# Nanobody mutations against a Streptomyces tRNA(Ile)-lysidine synthase domain

Target, from a Streptomyces tRNA(Ile)-lysidine synthase substrate-binding domain-containing protein: MLPAAVRRRVLRRACVAAGSPPGSLFARHIEEVDRLVTDWHGQGTINLPGRVEVRRRCGNLVIRRRDEADAEH

Starting nanobody, numbered sequentially along the chain: QVQLVESGGGLVQPGGRLRLSCAASGFTSGILIWQWYRQSPGTERELVAAILASTGVADYGDSVKGRFTISRDNAKTTVYLEMNSLKPEDTATYYCSAIIGSSPYWGRGTQVTVSS

Modelled complex:
Amino acid sequence: MLPAAVRRRVLRRACVAAGSPPGSLFARHIEEVDRLVTDWHGQGTINLPGRVEVRRRCGNLVIRRRDEADAEH
Amino acid sequence: QVQLVESGGGLVQPGGRLRLSCAASGFTSGILIWQWYRQSPGTERELVAAILASTGVADYGDSVKGRFTISRDNAKTTVYLEMNSLKPEDTATYYCSAIIGSSPYWGRGTQVTVSS
């Protein structure tokens, strides 16, 4: 069984690695991200501090910084 | 039906190295999170390492940090555990686990024994 604390720790580290400032990234942000894994209802993109976006797409979790993912600019 | 199959366990001397693999099959949803756990007789399962499939971001248990490396190959739907500087206290059954869709799955485990 995967404990929620371990799962949330990995998710938080991934958001920080993608560019979210750790000092601005609170438990409520990680809980919202975690619900994409544990309580999926078709939720839209979650916007986190540092222009980091998290979404679930085709059954996958995608974590990216907006300015890194868009070559249209 | 989802299956997780570990391989690469065995008997190794202290200071040695091993590479574990775990391949997933039979899934219809994406693999979100891979994990390695281990358990010795009479103890609770211990988190060894975890990795997000999409980003490759990883985290480790304190007892293995700096010695073990988790990685994954999304094209092969496989997770690896590279174990270096092995110690007798690393002796355990190592279990692969993955969150696929919204459900956790577990492999049967592979034995690692570190002994002279």
């Amino acid at each position: 069984m995967l404990p929620a604390a371990v799962r949330r720790r990995v998710l938080r580290r991934a958001c920080v690695a993608a560019g979210s400032p750790p000092g601005s990234l609170f438990a409520r942000h990680i809980e919202e991200v975690d619900r994409l894994v544990t309580d999926w209802h078709g939720q839209g993109t979650i916007n986190l501090p540092g222009r980091v976006e998290v979404r679930r797409r085709c059954g996958n979790l995608v974590i990216r910084r907006r300015d890194e993912a868009d070559a249209e600019h | 039906q989802v299956q997780l199959v570990e391989s690469g366990g065995g008997l190794v001397q202290p200071g040695g190295r091993l590479r574990l693999s775990c391949a997933a099959s039979g899934f219809t949803s994406g693999i979100l999170i891979w994990q390695w756990y281990r358990q010795s007789p009479g103890t609770e399962r211990e988190l060894v390492a975890a990795i997000l499939a999409s980003t490759g971001v990883a985290d480790y248990g304190d007892s293995v940090k700096g010695r073990f490396t988790i990685s994954r190959d999304n094209a092969k739907t496989t997770v690896y555990l590279e174990m270096n500087s092995l110690k007798p206290e690393d002796t355990a059954t190592y279990y692969c686990s993955a969150i696929i869709g919204s459900s956790p799955y577990w492999g049967r485990g592979t034995q690692v024994t570190v002994s002279s």

The target site combines a helical face from V6 to A14, helical L36 and V37, the N-terminal loop, and a strand-and-loop stretch from R56 to I63. All structures and binding outcomes here are predictions, not measurements. Each design is built on and compared with the template, the best nanobody so far.

## I99->T

Computed binding goes up with I99->T in CDR3. Isoleucine packs on target L2 and V37, whereas the smaller threonine only grazes M1 and V37. Nanobody I33 and L47 now reach target L2, which may outweigh the lost packing. This becomes the template.

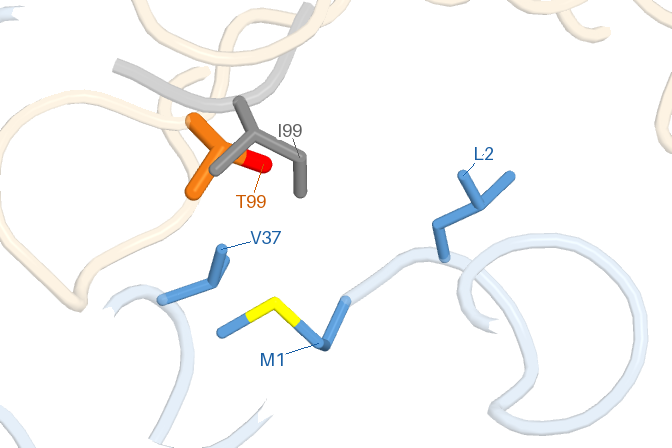
I99->T beside target M1, L2 and V37, with the old side chain gray, the new one orange and the target blue. These views use one predicted model apiece and draw its polar contacts as dashes; the text goes by what most predictions agree on, which may be fewer bonds.

## S29->H, V57->M and P104->Y

Together, S29->H, V57->M and P104->Y give a poorer predicted binder. In CDR1, H29 makes no stable contact, and in CDR2, M57 keeps valine's partners, target R13 and A14. CDR3's Y104 trades target M1 for L2 and a hydrogen bond to R7, but nanobody I33 and L47 lose L2.

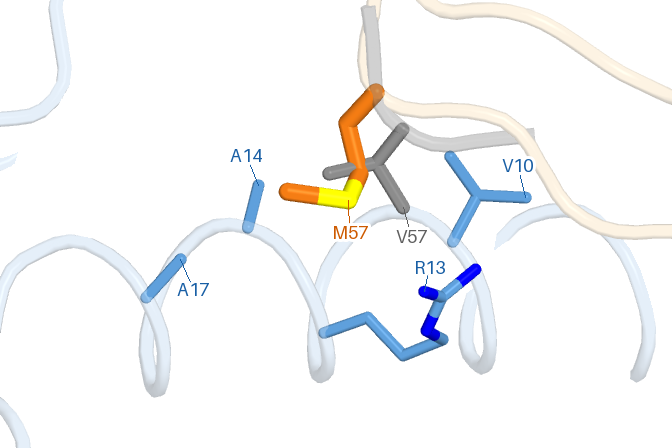
V57->M with target V10, R13, A14 and A17.

## G30->L, I31->L and V57->W

Computed binding drops sharply with G30->L, I31->L and V57->W, and no reliable pose emerges. In the template, G30 makes a backbone hydrogen bond with target G59, and I31 brushes G59 and N60. Crowding there or around the tryptophan is plausible, but the effects cannot be separated.

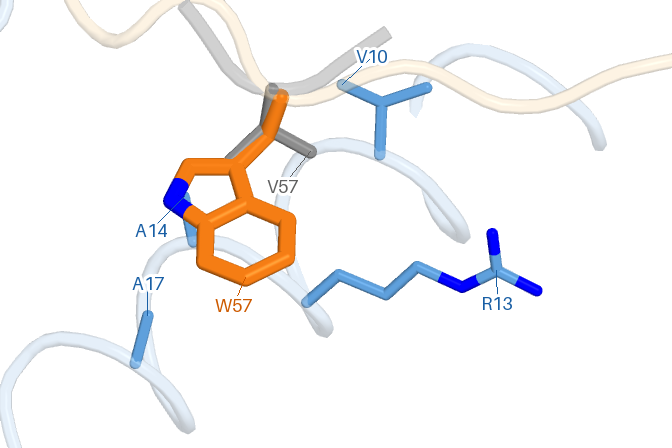
V57->W with target V10, R13, A14 and A17.

## P104->W

P104->W is inferior by the score. Proline rests on target M1; tryptophan packs on L2 instead, as does nanobody Y37. Nanobody L47 loses L2, and G101 loses its backbone hydrogen bond to target R56, suggesting that replacing the rigid proline unsettles CDR3.

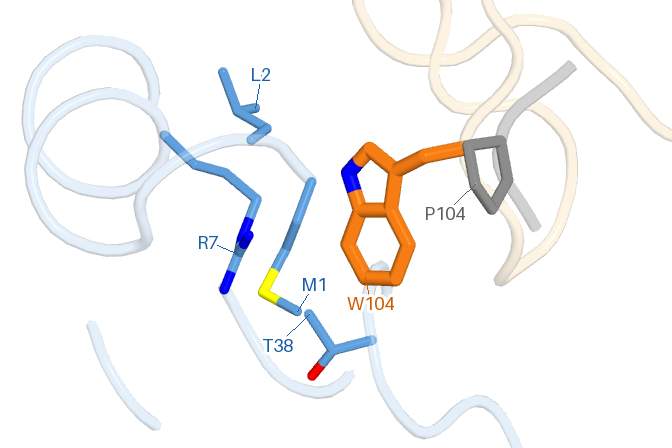
P104->W with target M1, L2, R7 and T38.

## T55->W and V57->Y

The CDR2 pair T55->W and V57->Y lowers computed binding. Threonine only skims target A14 and I63, while tryptophan covers both plus A17 and A18, and tyrosine also adds A17. However, nanobody I33, Q35 and L47 all leave target L2, so the gain at one edge may come at the other's expense.

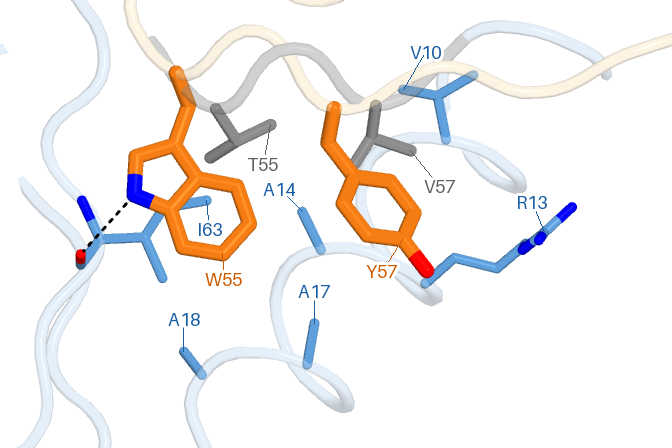
T55->W and V57->Y with target R13, A14, A17, A18 and I63.

## G101->Q and S102->I

With G101->Q and S102->I in CDR3, the nanobody is a poorer predicted binder. Q101 keeps the backbone hydrogen bond to target R56. I102 packs on target T38 but has no hydroxyl to make serine's bond to the V37 backbone, and nanobody L47 loses target L2.

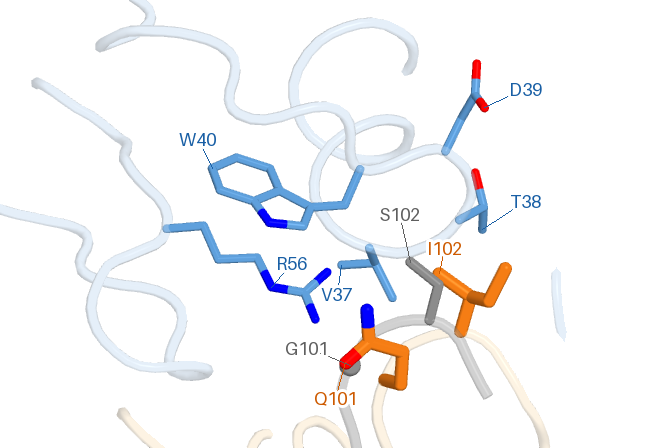
G101->Q and S102->I with target V37, T38, W40 and R56.

## G30->H

Computed binding goes down with G30->H. Glycine's backbone bond to target G59 gives way to packing on G59 and N60 and hydrogen bonds to N60 and the C58 backbone. Yet nanobody I33 and L47 lose target L2, and G101 loses R56. Fitting a side chain against this loop may strain the rest of the interface.

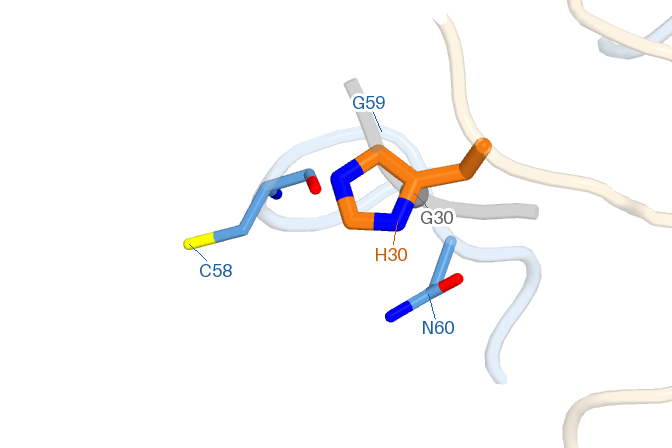
G30->H with target C58, G59 and N60.

## A50->R and V57->W

Combining A50->R and V57->W in CDR2 gives a far poorer predicted binder, with no dependable pose. The template's A50 packs on target L2, a greasy spot on an arginine-rich face that probably disfavors a long cation. The tryptophan could also be responsible.

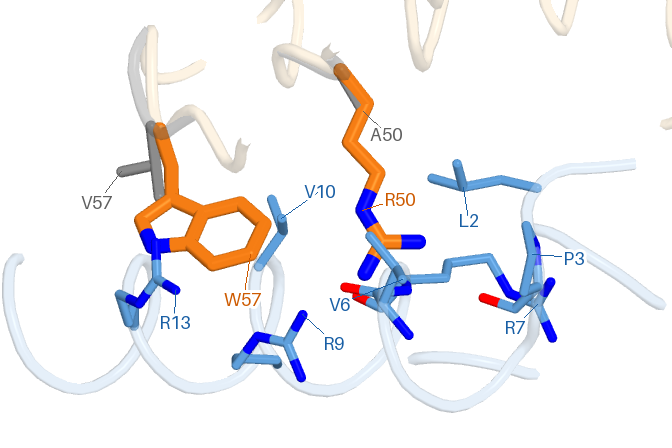
A50->R and V57->W, laid onto the template's pose, with target L2, V6, R9, V10 and R13.

## V57->I, S103->T and P104->T

The design with V57->I, S103->T and P104->T is inferior by the score. I57 retains target R13 and A14, residue 103 still has no lasting contact, and T104 swaps M1 for L2. Nanobody Y37 gains target L2 and P3, but I33 and L47 lose L2, and S102 loses its hydrogen bond.

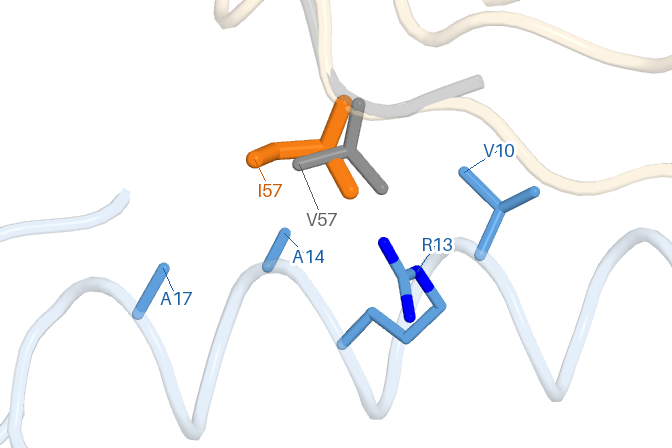
V57->I with target V10, R13, A14 and A17.

## S54->D

S54->D in CDR2 reduces computed binding. Serine hydrogen-bonds to the backbone of target L61, whereas aspartate merely packs on that residue. A carboxylate cannot donate a hydrogen bond as a hydroxyl does and is costly to bury, which may explain the decline.

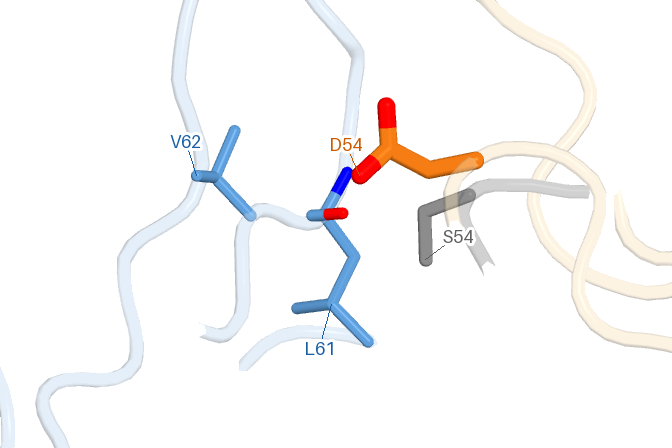
S54->D with target L61 and V62.

## V57->I and S102->N

Pairing V57->I with S102->N yields a poorer predicted binder. I57 adds target A17, and N102 exchanges the V37 backbone bond for bonds to R56 and the W40 backbone. Meanwhile, nanobody I33 loses target L2 and R7, and L47 loses L2, perhaps a greater cost than the new bonds repay.

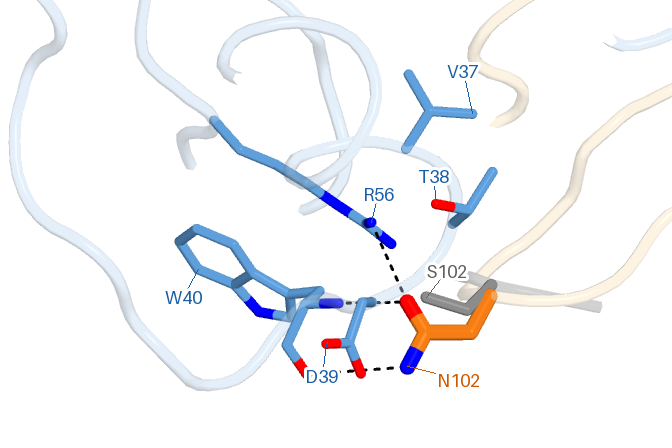
S102->N with target V37, W40 and R56.

## S102->R

On its own, S102->R is inferior by the score. Arginine lies against target W40 and gives up serine's bond to the V37 backbone, while nanobody I33 loses target L2. Placing a positive charge near target R56 may also hurt.

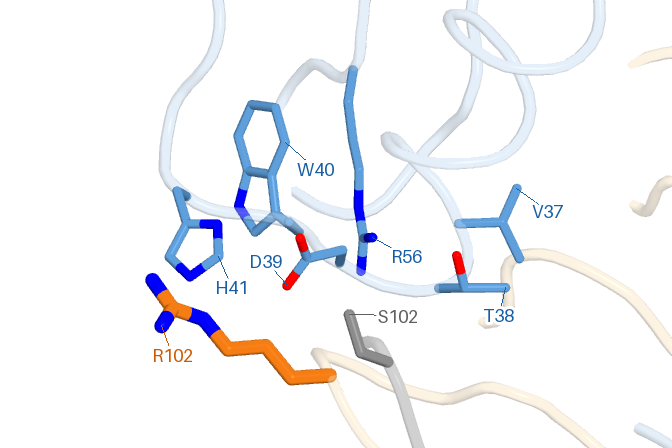
S102->R with target V37, W40 and R56.

## D59->F

Computed binding falls with D59->F in CDR2. Aspartate forms salt bridges with target R9 and R13; phenylalanine packs on both and on M1 but cannot balance their charge. The pose shifts and nanobody I33, Q35 and L47 lose target L2, suggesting that the salt bridges help position the binder.

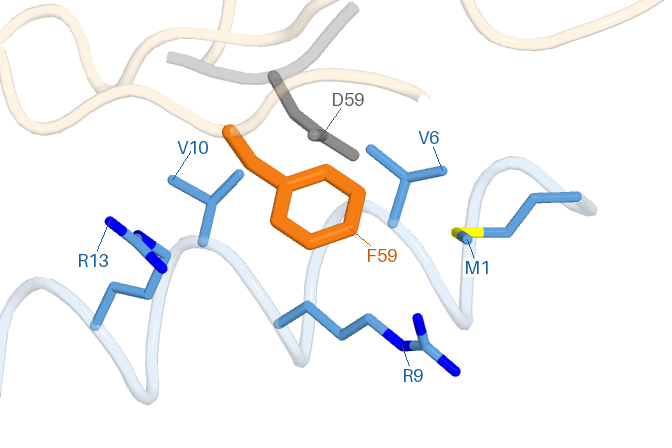
D59->F with target M1, R9 and R13.

## T55->F

T55->F makes a poorer predicted binder. The ring packs on target I63, which threonine only brushes, but nanobody I33 and L47 lose target L2, and S102 loses its bond to V37. As with tryptophan here, added bulk seems to disturb distant contacts.

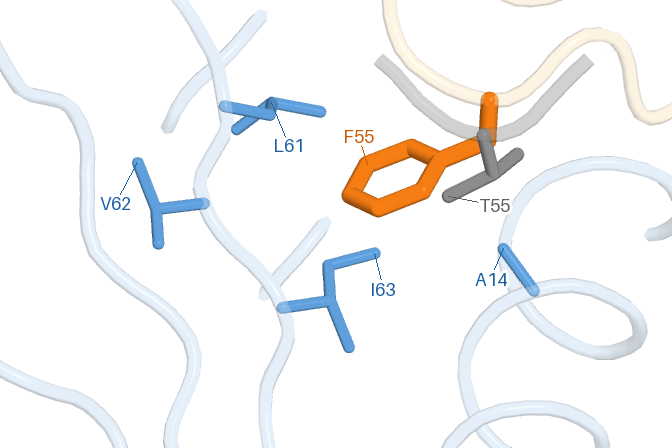
T55->F with target A14, L61 and I63.

## S29->F and I33->F

Computed binding rises sharply with S29->F and I33->F in CDR1. F29 has no persistent contact, but F33 keeps isoleucine's partners, target L2 and R7, and adds V10, L11 and V37. Filling this largely hydrophobic patch is the likelier explanation, though neither mutation is tested alone. Both enter the template.

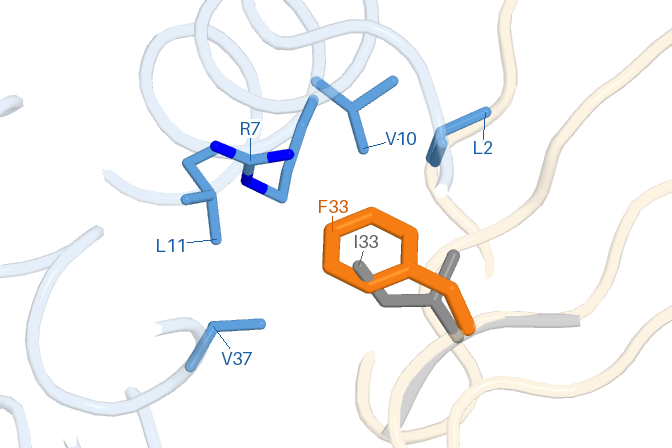
I33->F with target L2, R7, V10, L11 and V37.

## S54->L and A58->L

S54->L with A58->L is far inferior by the score, and the docking becomes uncertain. Leucine cannot reproduce S54's hydrogen bond to the target L61 backbone. A58 binds target R13 through its own backbone, so any harm from leucine there would probably be indirect.

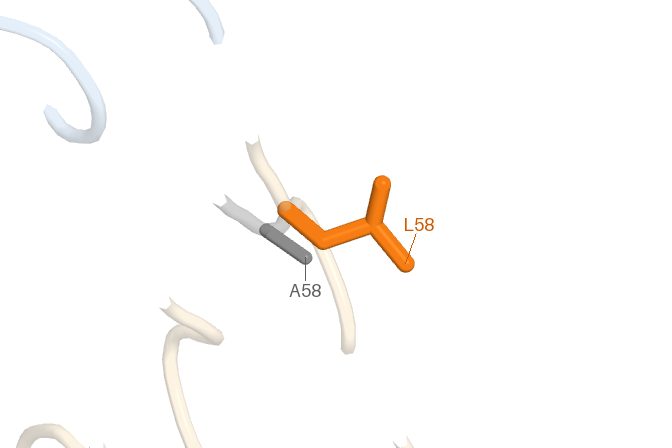
A58->L, with no target residue close enough to be drawn.

## L32->Q, T99->I and S102->G

The combination of L32->Q, T99->I and S102->G is a better predicted binder. In CDR1, Q32 keeps target V37 and exchanges leucine's packing on N60 and L61 for a hydrogen bond to the G59 backbone. The restored I99 packs on target M1 and L2, while G102 gives up serine's bond. Nanobody F29 gains target C58, and F33 loses V37.

No single mutation can take the credit, but the return of isoleucine suggests that the preference at 99 depends on its neighbors. All three are kept.

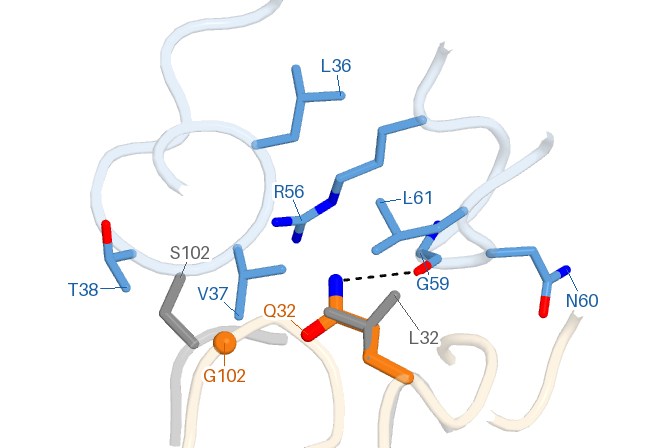
L32->Q and S102->G with target V37, R56, G59, N60 and L61.

## What the target wants

This last design is the best overall, a far better predicted binder than the start, with a confidently modelled interface. Its net mutations are S29->F, L32->Q, I33->F and S102->G.

Final sequence: QVQLVESGGGLVQPGGRLRLSCAASGFTFGIQFWQWYRQSPGTERELVAAILASTGVADYGDSVKGRFTISRDNAKTTVYLEMNSLKPEDTATYYCSAIIGGSPYWGRGTQVTVSS

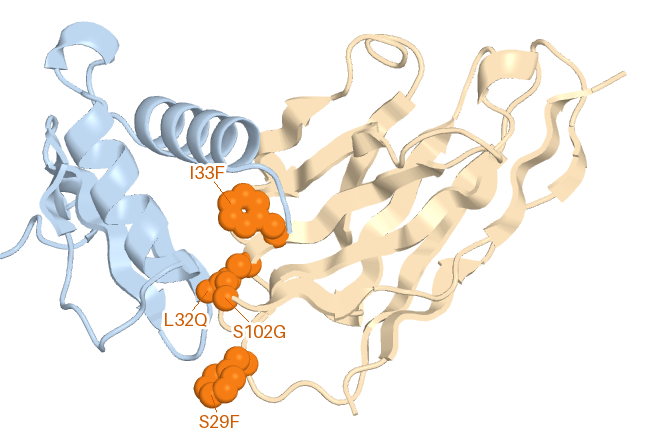
The final complex, with the target pale blue, the nanobody pale orange and side chains that differ from the start as orange spheres.

The predictions favor a hydrophobic center, with nanobody F33 on target L2, R7, V10 and L11, supported by L52 on L11. Nanobody Q35, L47, A50 and I99 also surround target L2. Every poorer design that retains a pose loses at least one existing L2 contact.

Around that center, they favor an acid at nanobody 59 for target R9 and R13, a small hydroxyl at 54 for the L61 backbone, and glycine at 30 against the C58–G59 loop. Glutamine at 32 can bond to the same loop, and the A58 backbone holds target R13.

Compact residues fare best at nanobody 55, 57 and 102, as does proline at 104, although 57 is never changed alone. The predictions argue against aromatic bulk at these edges, and against trading the salt bridges or the packing on target L2 for extra peripheral contacts.